The target is a DUF6522 family protein from Roseobacteraceae: MKLSLANGQVTVDGADLAPLLAMEPDGLRRKMRDGDVRILSETGEGDDAGRQRVTFWTKQWRVRLTCDAEGVVVKQSRARIGP

The starting binder is a 126-residue nanobody: EVQLQASGGGLVQAGGSLRLSCAASGRTDNIYAMAWFRQAPGKEREFVTAIFWSTGKTSYTDSVKGRFTISRDNAKNTVYLEMNSLKPEDTAVYYCATDLAFYVGGNIVAPRNAYWGQGTQVTVSS

A model of the two together, with the target as the first chain:
Amino acid sequence: MKLSLANGQVTVDGADLAPLLAMEPDGLRRKMRDGDVRILSETGEGDDAGRQRVTFWTKQWRVRLTCDAEGVVVKQSRARIGP
Amino acid sequence: EVQLQASGGGLVQAGGSLRLSCAASGRTDNIYAMAWFRQAPGKEREFVTAIFWSTGKTSYTDSVKGRFTISRDNAKNTVYLEMNSLKPEDTAVYYCATDLAFYVGGNIVAPRNAYWGQGTQVTVSS
């Protein structure tokens, strides 16, 4: 998986993310519209300089993606946090 | 660019109440949702609550449901967090943020840094 890090923005392909949150892309779109997906985007500091981390929460899942300066995901974690 | 000003923190006894404010200024025409996060010492920043700007729909983490209420004033581009029945476990630096992530053309697009306010300290003594 590769993220885009252009124009001061991080872009995640919805087709790549949706399965990680156990849903279809159209379901992800609706959940984001409805405020049911929380997002935190962070740039790395110190030893993590040059990395980007994006965390997604739904009621059921937390998905965390960490990428390098080219956008290549180097860490991926997924935790079930609800039914 | 959006600037966020969080205020209203302080020291309060357990069972007490506080009201936090977060005012947005700058390029506020793209605000989709505003949210509160908190970070206790030695812990990762965690989501607390959010409100969608256009619909007023709210979302709360389970540990604050029934105790915290988020509200908004669209005319002032300000959200409020009414915190009641405070517990020592609520002690943290509270941050407001704009949730400017969008689902556009099959993609999720977000700023590389979320737009964050400076934190406001909430301390709940027993």

The site spans target strands Q9–D13 and R38–T43, nearby Q52, V54 and F56, and a helix and loop from L28 to V37. The binder's CDR3 pairs backbone to backbone with the first strand, while CDR2 lies near target D34–D36. Numbering is sequential along each chain and follows no antibody scheme. All structures and outcomes here are computed predictions, and none comes from an experiment. Each candidate is made from, and compared with, the best design so far, called the working design.

Candidate 1 carries F102T and A110L in CDR3. F102 only grazes target M32, and A110 shares a backbone hydrogen bond with target V10. Does this variant gain or lose affinity?

Prediction: It gains a great deal and becomes the working design. L110 keeps the backbone bond and adds packing against target V10 and S41, while T102 remains marginal. Binder Y32 also settles against target M32 and V37. Leucine plausibly fills space that alanine leaves empty, although the two edits are not tested apart.

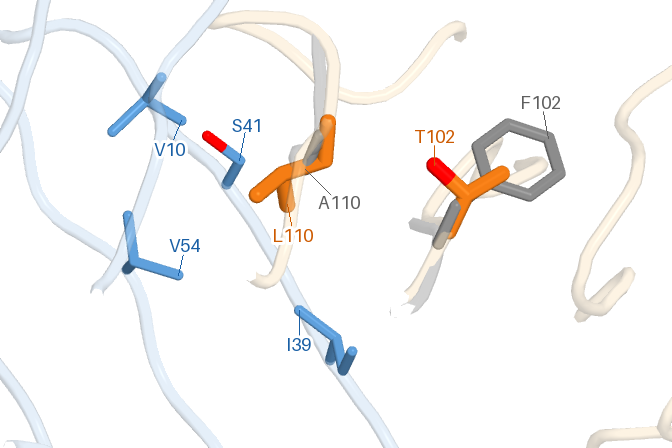
A110L and F102T are shown with target V10, I39, S41 and V54, with old side chains gray, new ones orange and target residues blue. In every panel, a dashed line is a polar contact in that particular model; the discussion ignores those that don't recur across predictions.

Candidate 2 alters the leucine that now rests on target V10 and S41. Statement: L110V would impair recognition of the target. True?

Prediction: True, recognition would be severely impaired, so leucine stays. Valine holds on to target V10 but no longer packs against S41, and binder Y32 loses its packing. The shorter, beta-branched side chain probably lacks the reach.

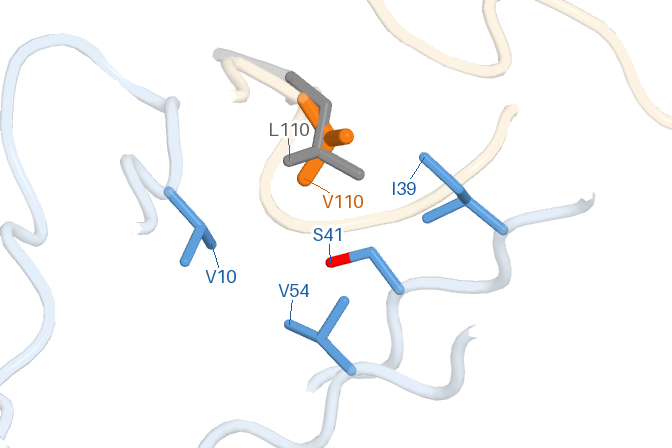
L110V is shown with target V10, I39, S41 and V54.

Candidate 3 combines Y32R in CDR1 with R112S in CDR3. Y32 lies against target M32, V37 and I39, hydrogen-bonding to the backbone of the first two. R112 packs along target G8, Q9, T43 and Q52 amid a web of hydrogen bonds. Are these edits likely to reinforce the interaction?

Prediction: No, it is likely undermined, and neither edit is kept. Both new residues still form hydrogen bonds, but both lose their packing. Polar contacts alone seem a poor substitute, though either edit could be responsible.

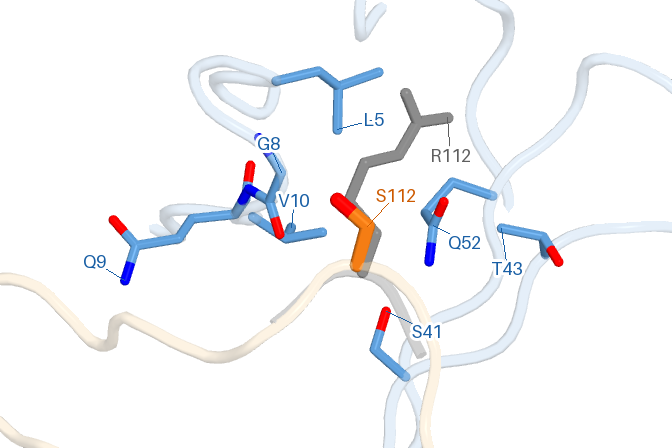
R112S is shown with target G8, Q9, S41, T43 and Q52.

Candidate 4 carries L110G, replacing the side chain that touches target V10 and S41. Does it gain or lose affinity compared with the working design?

Prediction: It loses heavily and is dropped. No reliable bound arrangement emerges, so its contacts cannot be read. Glycine offers no side chain for packing and may also loosen the paired strand.

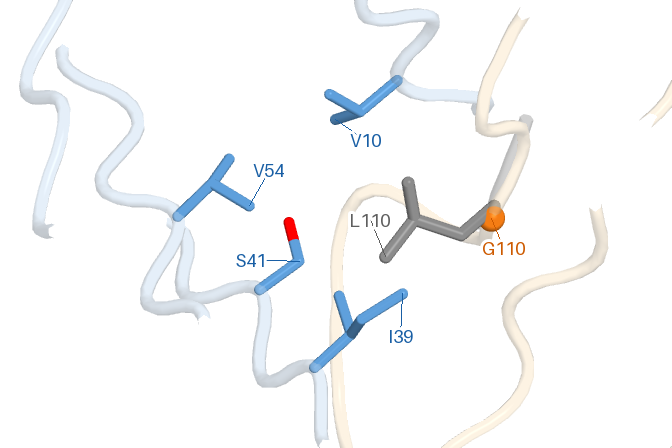
L110G is shown with target V10, I39, S41 and V54.

Candidate 5 puts an aromatic ring in place of that same leucine, beside target V10 and S41. Statement: L110F would impair recognition. True?

Prediction: True, and by a wide margin, so leucine remains. Phenylalanine keeps the old contacts and also reaches target V12, I39, V54 and F56. However, binder Y32 loses target I39, and binder R112 loses its backbone bond to target E42. The ring may be too bulky, making contacts at its neighbours' expense.

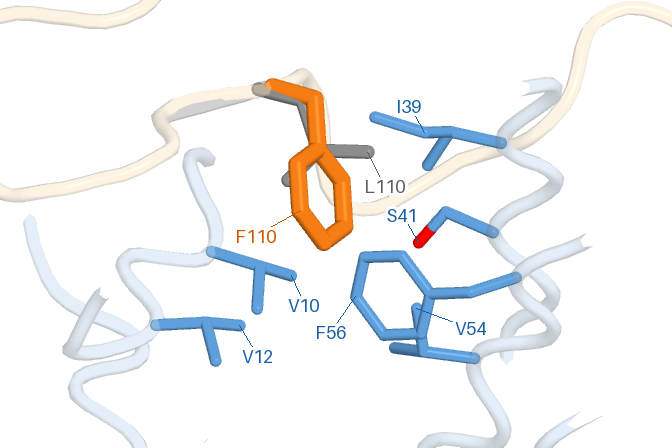
L110F is shown among target V10, V12, I39, S41, V54 and F56.

Candidate 6 pairs F52D with R112Q. F52, in CDR2, covers target G35, V37 and R38, while R112 lies along target G8, Q9, T43 and Q52. Is the interaction likely to be reinforced?

Prediction: No, it is likely badly undermined, and both edits are discarded. The binder has no dependable modelled position. Putting a small charged group where a ring packs could be costly, as could shortening the arginine, but their shares cannot be separated.

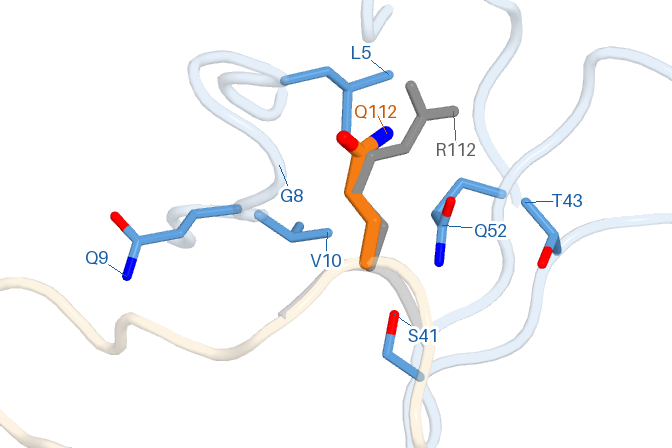
R112Q is shown with target G8, Q9, S41, T43 and Q52.

Candidate 7 carries I108P in CDR3. I108 pairs with the backbone of target V12 and nestles against V12, M32 and F56. Is affinity gained or lost?

Prediction: Affinity falls, and isoleucine stays. Proline retains a backbone bond to target V12 and contact with M32 and F56, but no longer packs against V12. Binder L110 also loses its packing on target V10. Proline's constrained ring and missing backbone NH probably suit this strand poorly.

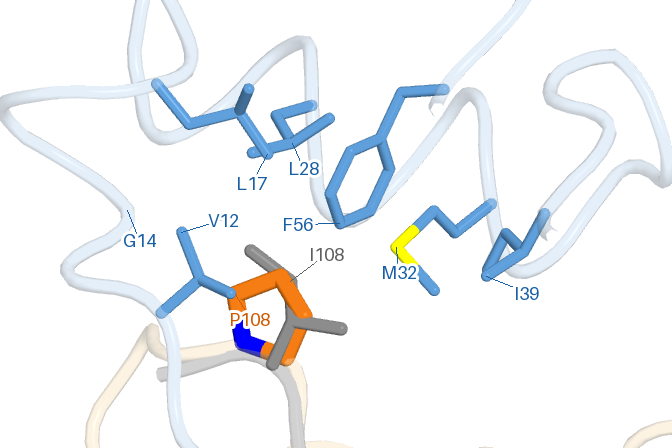
I108P is shown with target V12, M32 and F56.

Candidate 8 enlarges the same isoleucine, which sits against target V12, M32 and F56. Statement: I108F would impair recognition. True?

Prediction: True, recognition would suffer greatly, and the edit is dropped. The ring reaches target G14, L17, L28 and I39 but gives up packing on V12, while binder Y103 loses target L28 and binder Y32 loses target I39. Crowding is a plausible cause, even though the surroundings are hydrophobic.

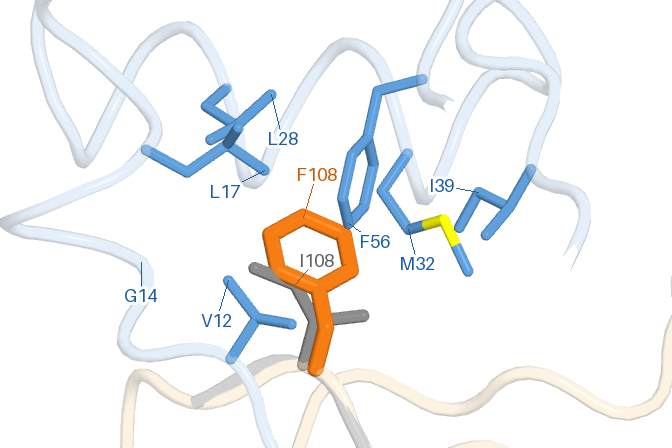
I108F is shown among target V12, G14, L17, L28, M32, I39 and F56.

Candidate 9 changes CDR3 residue P111, whose backbone hydrogen-bonds to target S41. Is the interaction likely to be reinforced by P111G?

Prediction: No, likely undermined, so proline is retained. The hydrogen bond survives, but neighbouring binder L110 shifts its packing from target V10 and S41 to I39 and V54. Proline may serve mainly to hold the loop in shape.

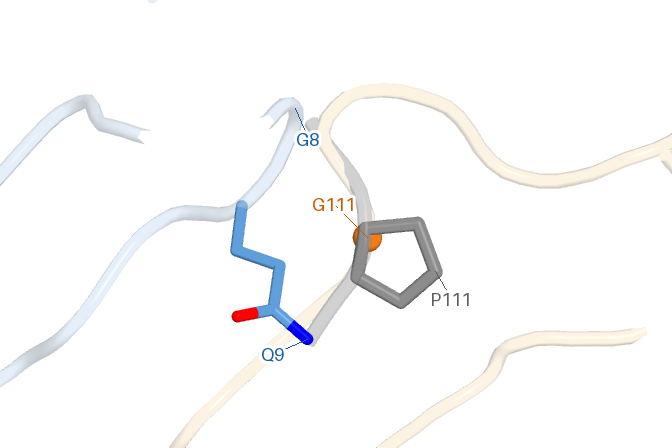
P111G is shown with target G8 and Q9.

Candidate 10 makes two CDR3 edits, Y103F and V109T. Y103 leans on target helix residues L28, R29 and M32, and V109 on target Q9 and T11. Does the variant gain or lose affinity?

Prediction: Neither; affinity is roughly conserved, and the working design stands. F103 keeps the same helix contacts, suggesting that the hydroxyl is dispensable. T109 still touches target Q9 and trades packing on target T11 for a hydrogen bond, a reasonable exchange for a side chain shaped like valine.

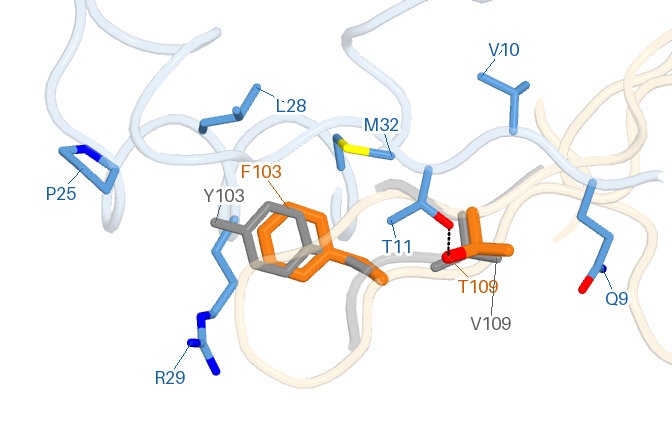
Y103F and V109T are shown with target Q9, T11, L28, R29 and M32.

Candidate 11 places an acidic residue where I108 meets target V12, M32 and F56. Statement: I108E would impair recognition. True?

Prediction: True, recognition would be sharply impaired, and isoleucine is kept. No trustworthy complex is obtained. The likely obstacle is the cost of stripping water from a carboxylate and burying it among nonpolar side chains.

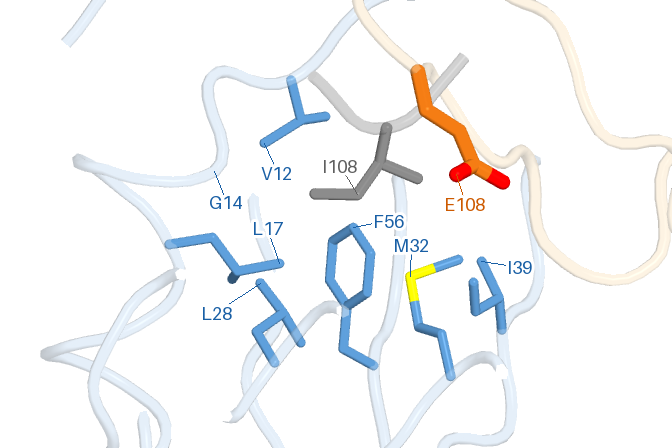
I108E, laid onto the earlier design's pose, is shown with target V12, L17, M32 and F56.

Candidate 12 joins F52W to L110F. F52 contacts target G35, V37 and R38, and L110 contacts target V10 and S41. Are the larger side chains likely to reinforce the interaction?

Prediction: No, it is likely much weakened, and neither is adopted. W52 touches target G35 and R38 but loses V37, while F110 again extends to target V12, I39, V54 and F56. Because L110F alone brings a large predicted loss, this says little about tryptophan except that it offers no rescue.

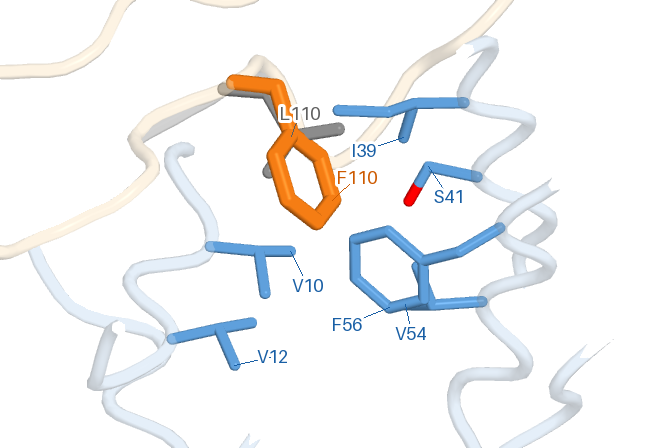
L110F is shown with target V10, V12, I39, S41, V54 and F56.

Candidate 13 carries F52E alone, replacing the ring that covers target G35, V37 and R38. Does it gain or lose affinity?

Prediction: It loses a great deal, so phenylalanine stays. The binder cannot be placed with confidence. Although target R38 might seem to invite a salt bridge, this patch probably needs a flat nonpolar partner, and nearby target D34 and D36 may repel an acid.

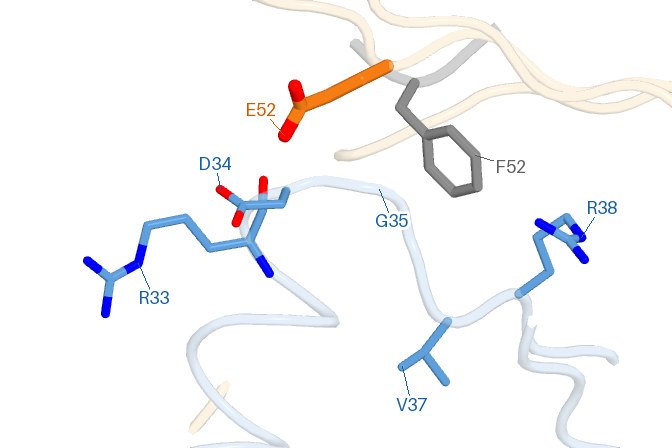
F52E is shown with target R33, D34, G35, V37 and R38.

Candidate 14 lengthens CDR1 residue A33, which has no consistent contact with the target. Statement: A33Q would impair recognition. True?

Prediction: Not true; recognition would improve greatly, and this becomes the working design. Q33 hydrogen-bonds to the backbone of target I39. Target S41 also gains hydrogen bonds from binder D99 and the A114 backbone, while losing one from binder R112. Glutamine seems long enough to satisfy a backbone polar group that alanine cannot engage.

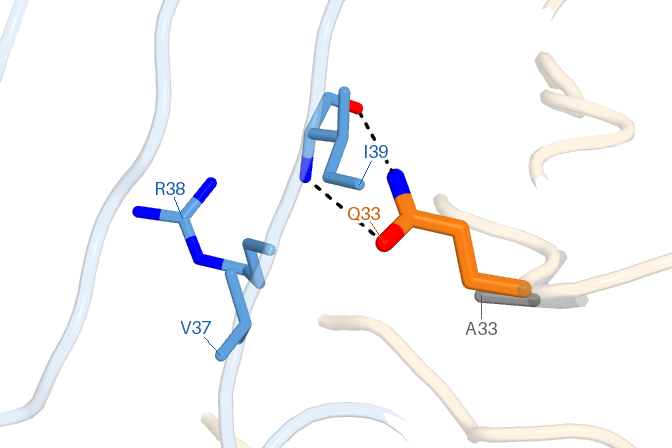
A33Q is shown with target V37, R38 and I39.

Candidate 15 carries N107F and N113R in CDR3. N107 rests on target T11, while N113 packs against target E42 and T43 and hydrogen-bonds to the latter. Is the interaction likely to be reinforced?

Prediction: No, likely left about as it is, and the edits are not carried forward. F107 adds contact with target D13, whereas R113 loses the hydrogen bond and merely brushes target S41, E42 and T43. A gain may offset a loss, or both positions may simply be tolerant.

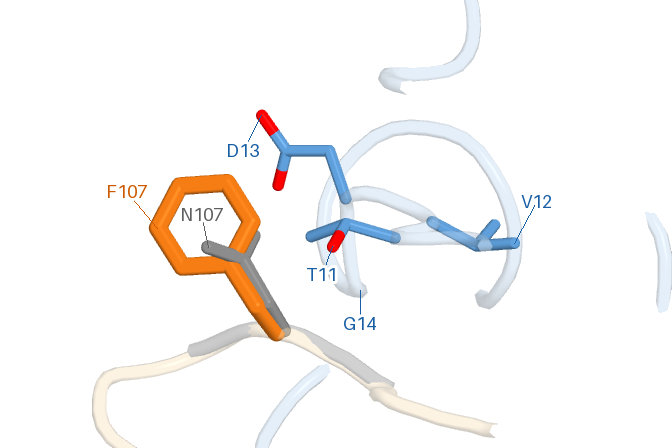
N107F is shown with target T11, V12, D13 and G14.

Candidate 16 combines A50Q in CDR2 with V109Q. A50 scarcely reaches target R38, and V109 sits on target Q9 and T11. Is affinity gained or lost?

Prediction: Affinity drops, and the working design is unchanged. Q50 now packs against target R38, while Q109 keeps target T11 but loses Q9. Giving up a strand-favoring, beta-branched residue may be the cost, but A50Q could also contribute.

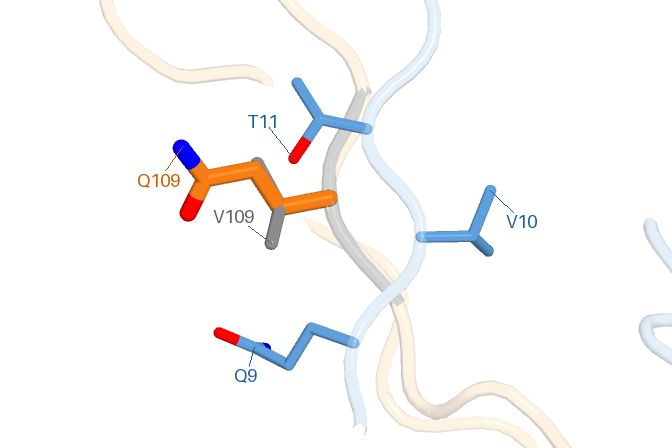
V109Q is shown with target Q9, V10 and T11.

Candidate 17 puts a polar side chain where L110 meets target V10 and S41. Statement: L110Q would impair recognition. True?

Prediction: Not true; recognition stays about steady, and the working design keeps leucine. Q110 preserves the backbone bond and packs against both target residues. With glycine, valine and phenylalanine all faring poorly, this suggests that reach and shape matter more here than hydrophobicity.

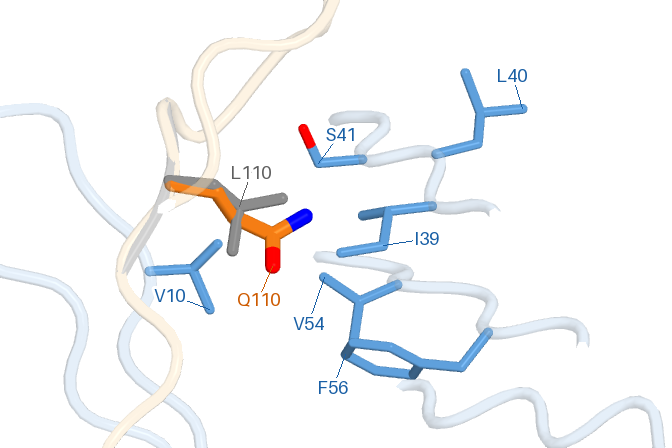
L110Q is shown with target V10, I39, S41, V54 and F56.

The best design overall is candidate 14, which carries A33Q, F102T and A110L and is predicted to bind far better than the start: EVQLQASGGGLVQAGGSLRLSCAASGRTDNIYQMAWFRQAPGKEREFVTAIFWSTGKTSYTDSVKGRFTISRDNAKNTVYLEMNSLKPEDTAVYYCATDLATYVGGNIVLPRNAYWGQGTQVTVSS

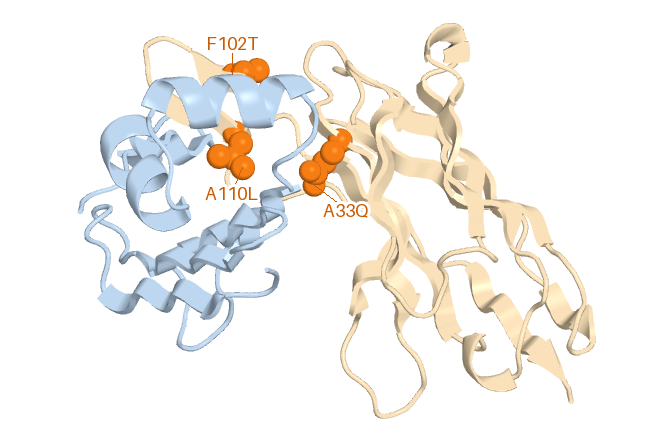
The whole final complex is shown with the target pale blue, the binder pale orange and the side chains that differ from the start as orange spheres.

Against this target, the predictions favor a CDR3 whose backbone pairs with target G8, V10, V12 and G14, then with S41 and E42, and whose side chains fit without crowding. Binder position 108 does best with isoleucine against target V12, M32 and F56. Position 110 suits a medium-length side chain without beta branching, leucine or glutamine, reaching target V10 and S41. Proline at 111 appears to support that arrangement.

Around this core, the predictions favor binder Q33 for bonding to the target I39 backbone and binder F52 over target G35, V37 and R38. Binder Y32 and R112 are worth keeping for their combined packing and hydrogen bonds, though the evidence comes from paired edits. With the same caveat, position 103 accepts tyrosine or phenylalanine, and 109 valine or threonine.

The changes to avoid are acids at binder 52 or 108, phenylalanine at 108 or 110, proline at 108, valine at 110, and glycine at 110 or 111. A side chain that touches more of the target does not necessarily improve predicted binding.